The target was a DUF1934 family protein from Lactobacillales.

Target sequence: MQLSEKEIEIVAHEAVATSFVIERFDVPEQLSSLMFRLDVSDHPIDIALIYDSQYNLRAELTGISSKKRFIISEDEMIASNGTKVGTIPAGEWLMALQIAGKPQDKHWACRYTIEGFRSDDII

Starting minibinder sequence: INMNTDDVLETLDSDAAAGVPESQKRENREQVDKVDDAWEAGASLDVMRSLNRKFIDLVVHILF

The predicted pose of the binder on its target:
């Protein structure tokens, strides 16, 4: 089931050491996995962090330059590298996307989708 | 919500952070200083990633 689909703008300022965006998305009960698709246009995302509804870090990915797909899951056979295996608690989750450096004065497009799967969706 | 190091400092001084303990505000401000100092010193990518990772973690746990 689709949980979120957004096109967001990352705003960079030359005078600051780092810029980031915090995105919120809601996760329903009874999911076993989340699949993330990120599509980055102009400047790499240096760090992507995903926090669950209990504020636990569930994913840390670095150096996202174009398209990236990854899975957070309770099943270690399905979970992607850079994620923490564990249950998928319902509630509001956070995605932080950080850029480094002094990018040109530009507004940057990032598109993302987040899909949820129940255990019976995998068979 | 787009944020940068200056936005975090402004938020820590605002009404949105009024319920945050002063020790946590100080910790977040100190991490901003570490990020800024390392950036101006020309720190490596790995050092900047480590500092920014901790910085965002503090922002999430203190302000969100």
């Amino acid at each position: 089931m689709q949980l979120s689909e957004k096109e967001i703008e990352i705003v960079a300022h030359e005078a600051v050491a780092t810029s980031f965006v915090i995105e919120r998305f809601d996760v329903p009960e009874q999911l076993s996995s989340l699949m993330f698709r990120l599509d980055v246009s102009d400047h790499p995302i240096d760090i992507a962090l995903i926090y669950d509804s209990q504020y636990n870090l569930r994913a840390e990915l670095t150096g996202i330059s174009s398209k990236k797909r990854f899975i957070i899951s309770e099943d270690e056979m399905i979970a992607s590298n850079g994620t923490k295996v564990g249950t998928i608690p319902a509630g509001e989750w956070l995605m932080a996307l950080q850029i480094a450096g002094k990018p040109q004065d530009k507004h940057w497009a990032c598109r993302y989708t987040i899909e949820g799967f129940r255990s019976d969706d995998i068979i | 919500i787009n944020m940068n190091t200056d936005d975090v400092l402004e938020t820590l001084d605002s009404d949105a952070a009024a319920g945050v303990p002063e020790s946590q505000k100080r910790e977040n401000r100190e991490q901003v200083d570490k990020v800024d100092d390392a950036w101006e010193a020309g720190a490596s990518l790995d050092v900047m990633r480590s500092l920014n990772r901790k910085f965002i973690d503090l922002v999430v746990h203190i302000l969100f």

None of these binders was made or assayed; all structures and effects on binding are computed predictions.

## Round 1: I1S/D36N

I1S/D36N was predicted to be beneficial and became the incumbent. In the binder's N-terminal loop, serine kept isoleucine's backbone hydrogen bond with target I22 and added a hydrogen bond to target E23. Position 36, in helix 2, only grazed target A17 before and after. The new polar contact may explain the gain, but neither substitution was tried alone.

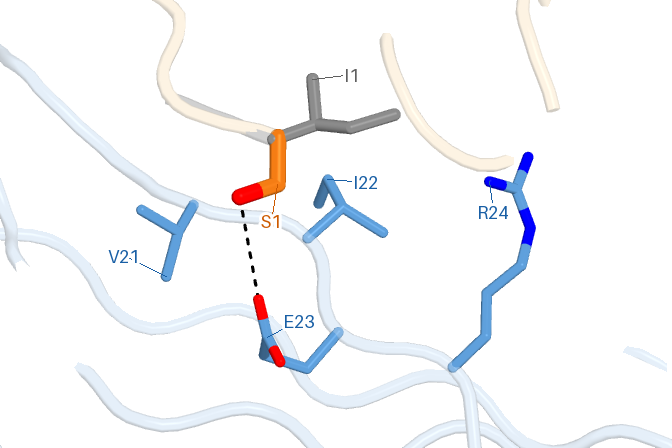
I1S, with the old side chain in gray, the new one in orange and target V21, I22, E23 and R24 in blue. Dashes in these pictures mark polar contacts in a single prediction; the text goes by what most predictions agree on, which may be fewer bonds.

## Round 2: D57E/F64P

D57E/F64P was expected to reduce affinity sharply and was discarded. In helix 3, the longer glutamate lost aspartate's hydrogen bond to target Y51. At the C-terminus, proline made a backbone hydrogen bond to target R24 but gave up phenylalanine's packing against target I22 and R24 and its bond to Y55. Either substitution could have been responsible.

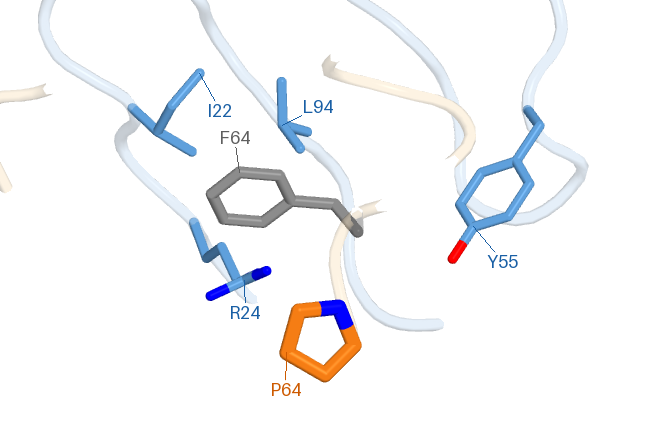
F64P beside target I22, R24, Y55 and L94.

## Round 3: V47E

V47E was predicted to be neutral, and the incumbent stayed. Neither side chain at this helix 3 position made steady contact with the target, which probably explains why the added charge mattered little.

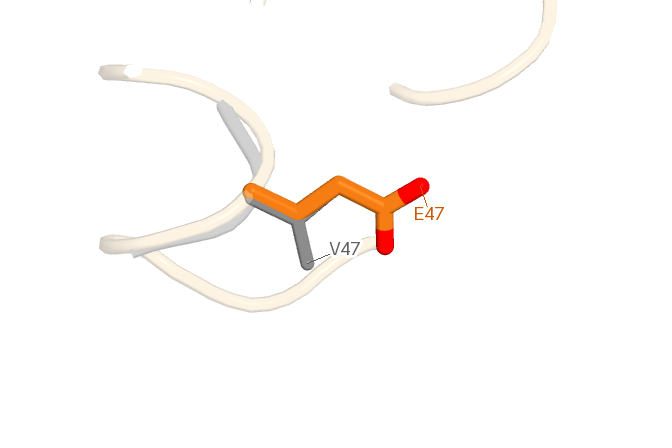
V47E, with no target residue near enough to be drawn.

## Round 4: D57V

D57V was predicted to be harmful and was dropped. Valine, whose side chain cannot form hydrogen bonds, exchanged the bond to target Y51 for glancing contacts with target L49, Y51 and Y55. This suggested that the polar link was useful, although binder N2 also lost contacts.

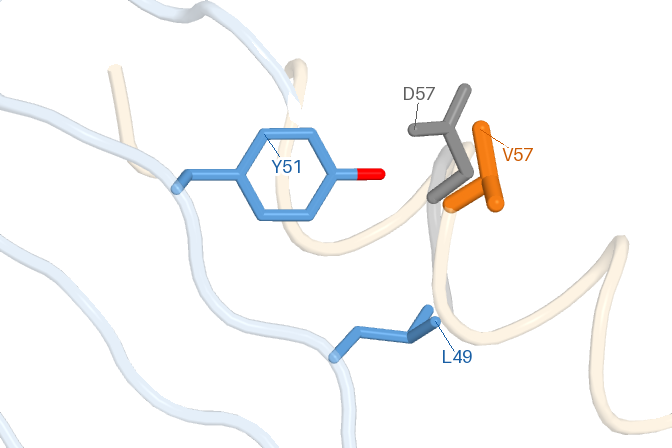
D57V near target L49 and Y51.

## Round 5: V60K

V60K was predicted to diminish binding greatly and was rejected. The helix 3 valine had rested against target Y51 and Y55, whereas lysine retained only Y51. A flexible, charged side chain probably suited this aromatic patch less well than a compact, nonpolar one.

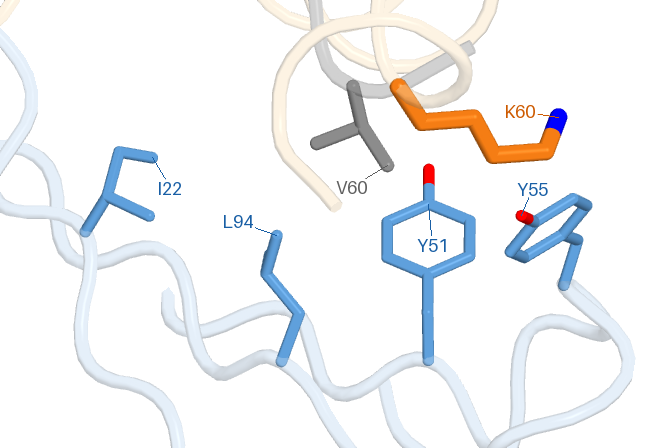
V60K with target I22, Y51, Y55 and L94.

## Round 6: I56Q

I56Q was predicted to be strongly deleterious, leaving the incumbent in place. Isoleucine in helix 3 had lain against L49 and Q98 on the target's strands. With glutamine, the binder could not be placed reliably, so no new contacts could be assigned. Putting a polar amide into a largely nonpolar contact was a plausible cause.

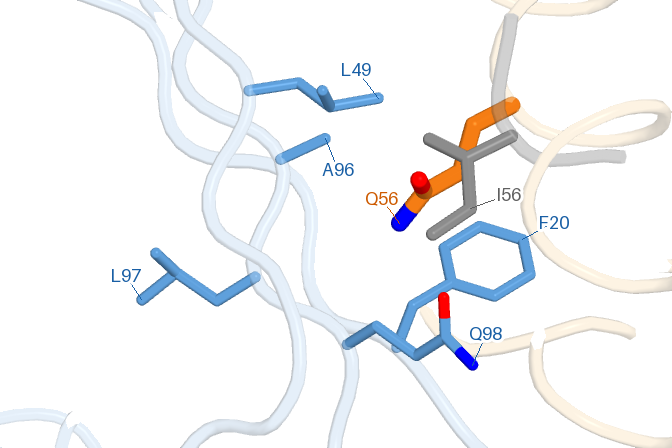
I56Q with target F20, L49, A96, L97 and Q98.

## Round 7: N2Q/R49S

Together, N2Q/R49S was expected to reduce affinity, and neither substitution was kept. In the N-terminal loop, glutamine preserved contacts with target V11 and V21 but lost the hydrogen bond to the target E9 backbone. In helix 3, serine removed arginine's salt bridge with target D46 and its packing against T62, leaving a faint contact with target I47. The lost charge pair was a likely contributor, though it was not isolated.

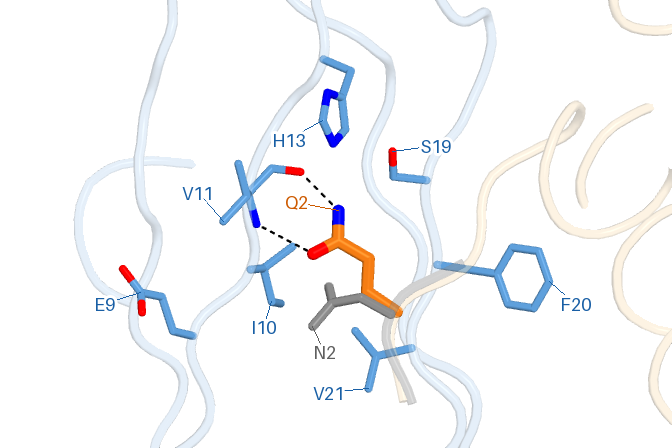
N2Q among target E9, I10, V11, H13, S19, F20 and V21.

## Round 8: T5V/I56V

T5V/I56V was predicted to be deleterious and was set aside. In helix 1, where threonine had only skimmed the target, valine met target H13, V16 and F20. Binder V56 kept target L49 and Q98 and added F20. However, the binder shifted, and its N2 lost hydrogen bonds to the backbone of target E9 and V11. The rearrangement may have outweighed the added packing.

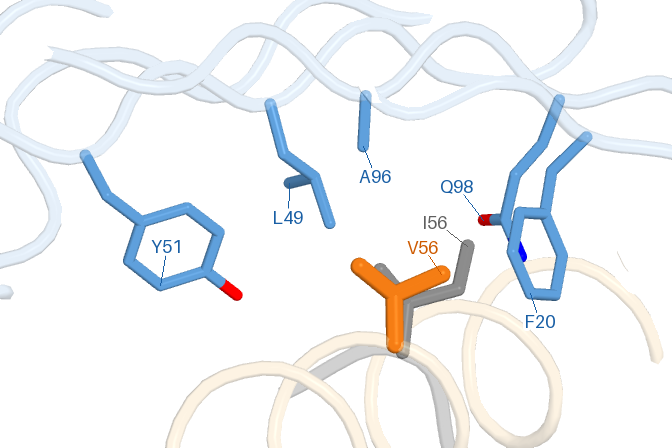
I56V beside target F20, L49, Y51, A96 and Q98.

## Round 9: L45K

L45K was predicted to be harmless but offered no gain and was not adopted. Leucine in helix 3 had merely brushed target D46, and lysine formed no lasting contact. Placing a positive charge near that acid was not enough to produce a salt bridge.

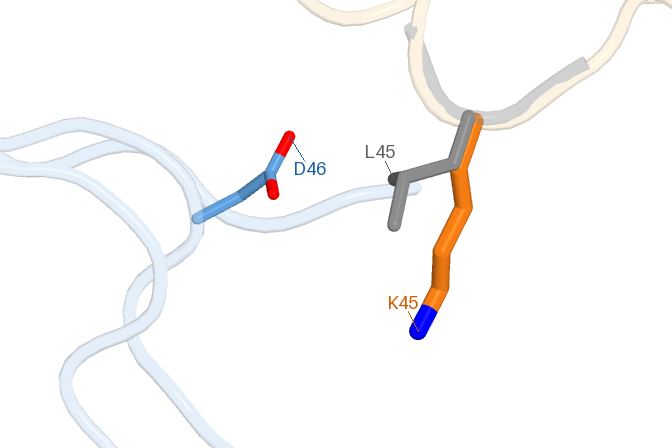
L45K near target D46.

## Round 10: D57P/V60I

D57P/V60I was predicted to be very harmful, and the incumbent stood. Proline contacted target L49 but lost the hydrogen bond to target Y51. Isoleucine kept valine's contacts with target Y51 and Y55 and also reached L94. Lacking a backbone amide hydrogen, proline may have strained helix 3, consistent with binder H61 losing its bond to target Y55, but the two effects were not separated.

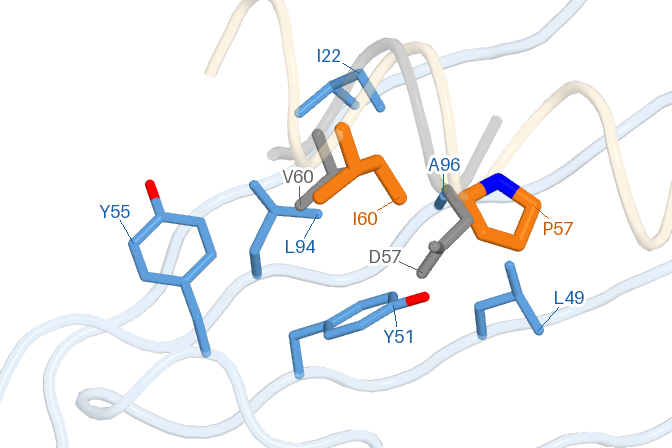
D57P/V60I with target I22, L49, Y51, Y55, L94 and A96.

## Round 11: S23E/N52S

S23E/N52S was expected to reduce affinity substantially and was discarded. Position 23 in helix 2 had no stable target contact in either form. In helix 3, asparagine had fitted against target T18 and Q98, which the shorter serine scarcely reached. Binder V60 and H61 also lost packing against target Y55. Looser seating of helix 3 was a possible cause, although S23E could have contributed indirectly.

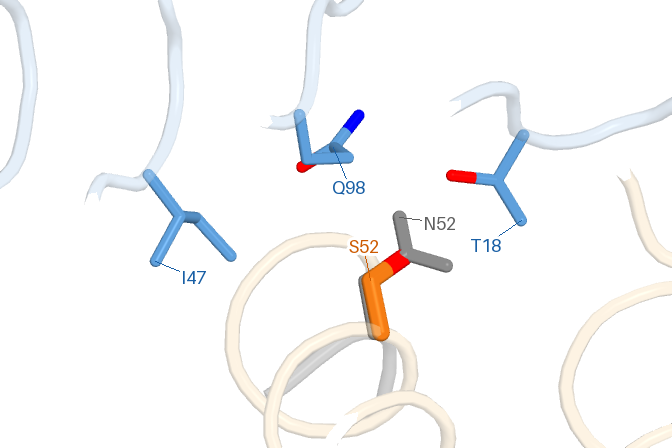
N52S facing target T18, I47 and Q98.

## Round 12: N2G

N2G was predicted to boost binding and joined I1S/D36N in the incumbent. Asparagine had hydrogen-bonded to the backbone of target E9 and V11 and leaned on V11 and V21, whereas glycine only lightly touched target E9, I10, F20 and V21. The contacts did not explain the gain; glycine's backbone freedom may have eased the fit of the loop.

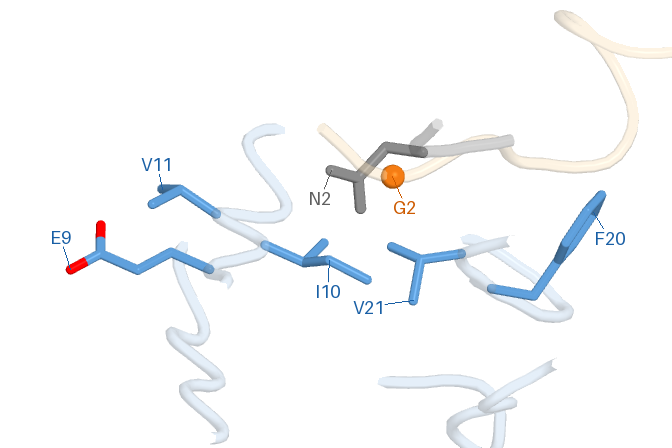
N2G alongside target E9, I10, V11, F20 and V21.

## Round 13: W39Y/F64Q

W39Y/F64Q was predicted to be highly deleterious and was rejected. In helix 2, tyrosine kept tryptophan's contacts with target loop residues V16 and A17 and traded target A15 for G101. Glutamine at the C-terminus lay against target Y55 but no longer covered I22 and R24, and binder H61 lost contacts too. Both sites may prefer large hydrophobic rings, though their shares of the loss were unresolved.

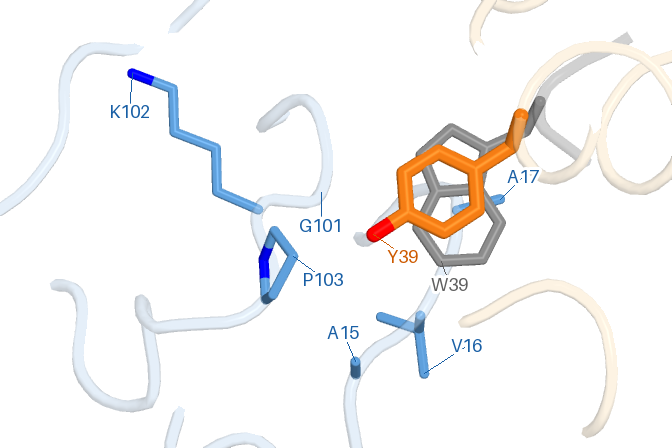
W39Y with target A15, V16, A17, G101, K102 and P103.

## Round 14: T5P/N28L

T5P/N28L was expected to enhance affinity, and both substitutions were carried forward. At the start of helix 1, proline settled against target T18, which threonine had hardly touched. Position 28 in helix 2 made no steady target contact before or after. Proline is often well accommodated at the beginning of a helix and may have steadied this one, but an internal effect of N28L remained possible.

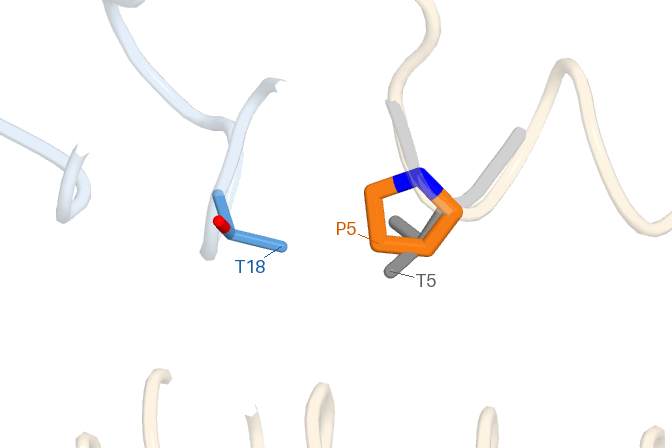
T5P next to target T18.

## Round 15: P5D

P5D was predicted to diminish binding, so proline was retained. Aspartate replaced the packing against target T18 with marginal contacts to V16, A17 and T18, and binder W39 lost target V16. This single substitution supported a role for proline, perhaps through its nonpolar ring or its rigidity.

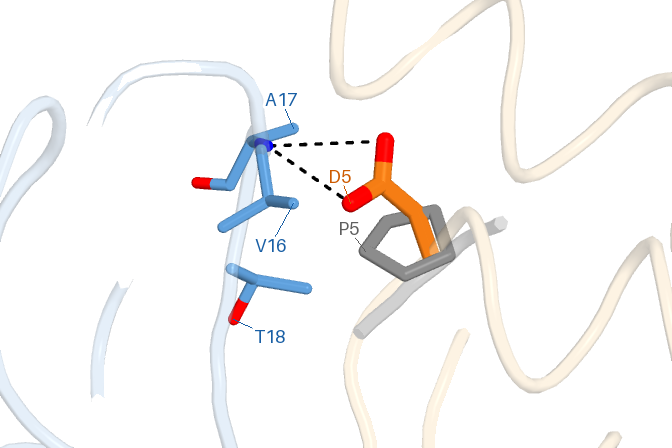
P5D near target V16, A17 and T18.

## Round 16: S1M/R49V

S1M/R49V was predicted to be severely harmful and was dropped. Binder S1 by now touched the target only lightly, as did methionine. Valine at position 49 kept target I47 but lost T62 and the salt bridge with D46. As in round 7, this pointed to a need for arginine's reach and charge, again with a second substitution present.

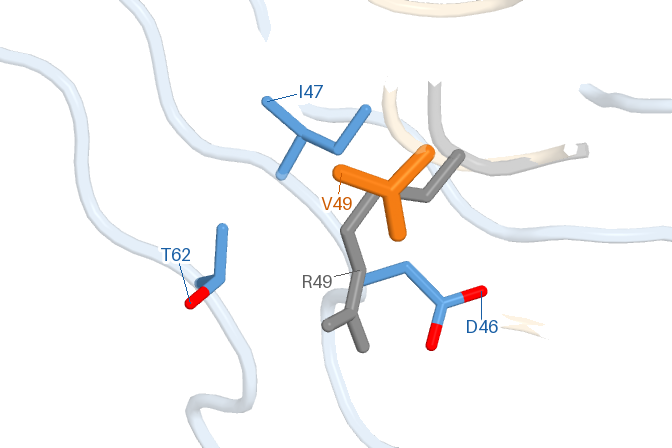
R49V beside target D46, I47 and T62.

## Round 17: G2V/V35F

G2V/V35F was expected to reduce affinity markedly and was not kept. Valine gained packing against target I10, and phenylalanine in helix 2 against target A17 and T18, where the old residues had made only slight contact. Meanwhile, binder V8 lost target F20, and binder W39 lost target V16 and G101. The added bulk may have displaced more useful contacts.

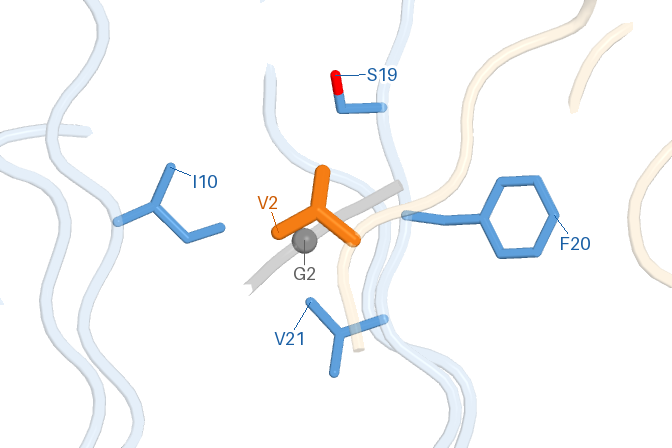
G2V with target I10, S19, F20 and V21.

## Round 18: G2N

G2N, a return to the starting residue, was predicted to be neutral, and glycine stayed. Asparagine now rested against target I10 without its earlier hydrogen bonds. The advantage of glycine in round 12 did not recur, suggesting that it depended on the surrounding sequence.

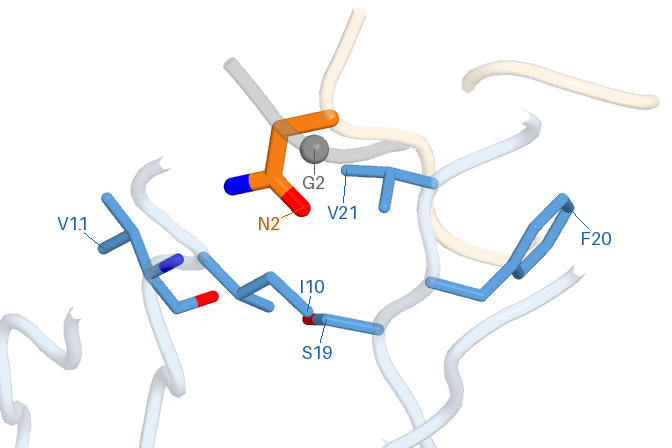
G2N near target I10, V11, S19, F20 and V21.

## Round 19: G2Q

G2Q was expected to leave affinity essentially unchanged and did not displace the incumbent. Unlike glycine, glutamine packed against target I10, V11 and S19 and hydrogen-bonded to the V11 backbone, while binder R53 lost target I47. Extra contacts at position 2 again brought no net benefit.

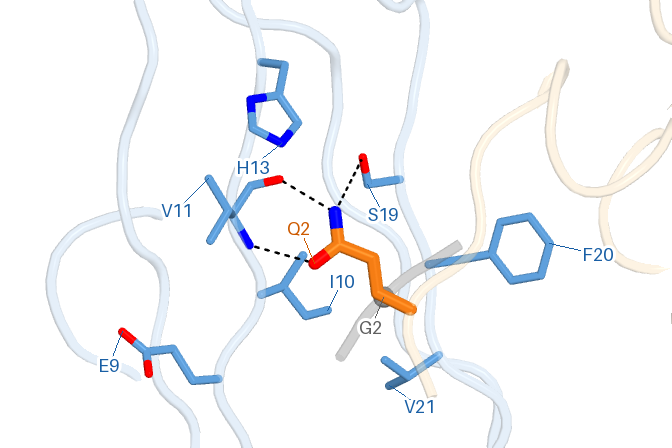
G2Q among target E9, I10, V11, H13, S19, F20 and V21.

## Final design and target preferences

The best design was the incumbent from round 14, which carried I1S/N2G/T5P/N28L/D36N and was predicted to bind far better than the starting design.

Final sequence: SGMNPDDVLETLDSDAAAGVPESQKRELREQVDKVNDAWEAGASLDVMRSLNRKFIDLVVHILF

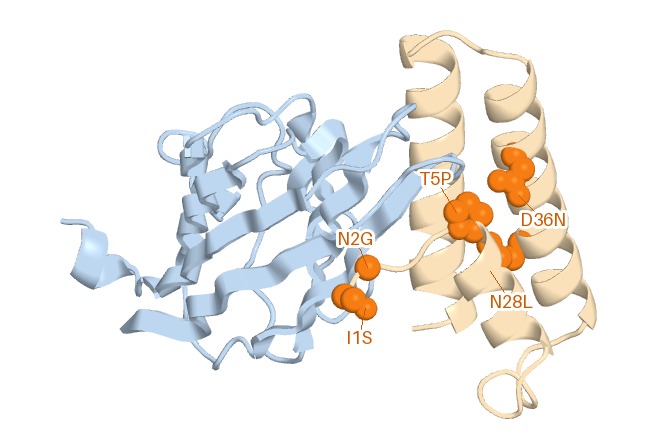
The final complex, with the target in pale blue, the binder in pale orange and side chains that differ from the start as orange spheres.

In the confidently modelled interface, helix 3 lay across the target's strands. Binder F55, I56 and V59, together with M3 and V8, gathered around target F20, and M3 also paired with its backbone. Binder R53 formed a salt bridge with target E60, and binder H61 contacted target Y51 and Y55. Of these binder positions, only 56 was varied.

The predictions favored branched nonpolar side chains at binder positions 56 and 60, with isoleucine against target F20 and L49 and valine against target Y51 and Y55. They also favored aspartate at 57 to hydrogen-bond with target Y51, and proline at 5 against target T18. Paired substitutions suggested, less firmly, keeping binder R49 for target D46, binder N52 for target T18 and Q98, and the large aromatics W39 and F64 at the binder's edges. Binder positions 45 and 47 tolerated charge, and position 2 accepted glycine, asparagine or glutamine. The predictions argued against polar or charged residues at 56 and 60 and, more tentatively, against proline within helix 3 and added bulk that disturbs existing contacts.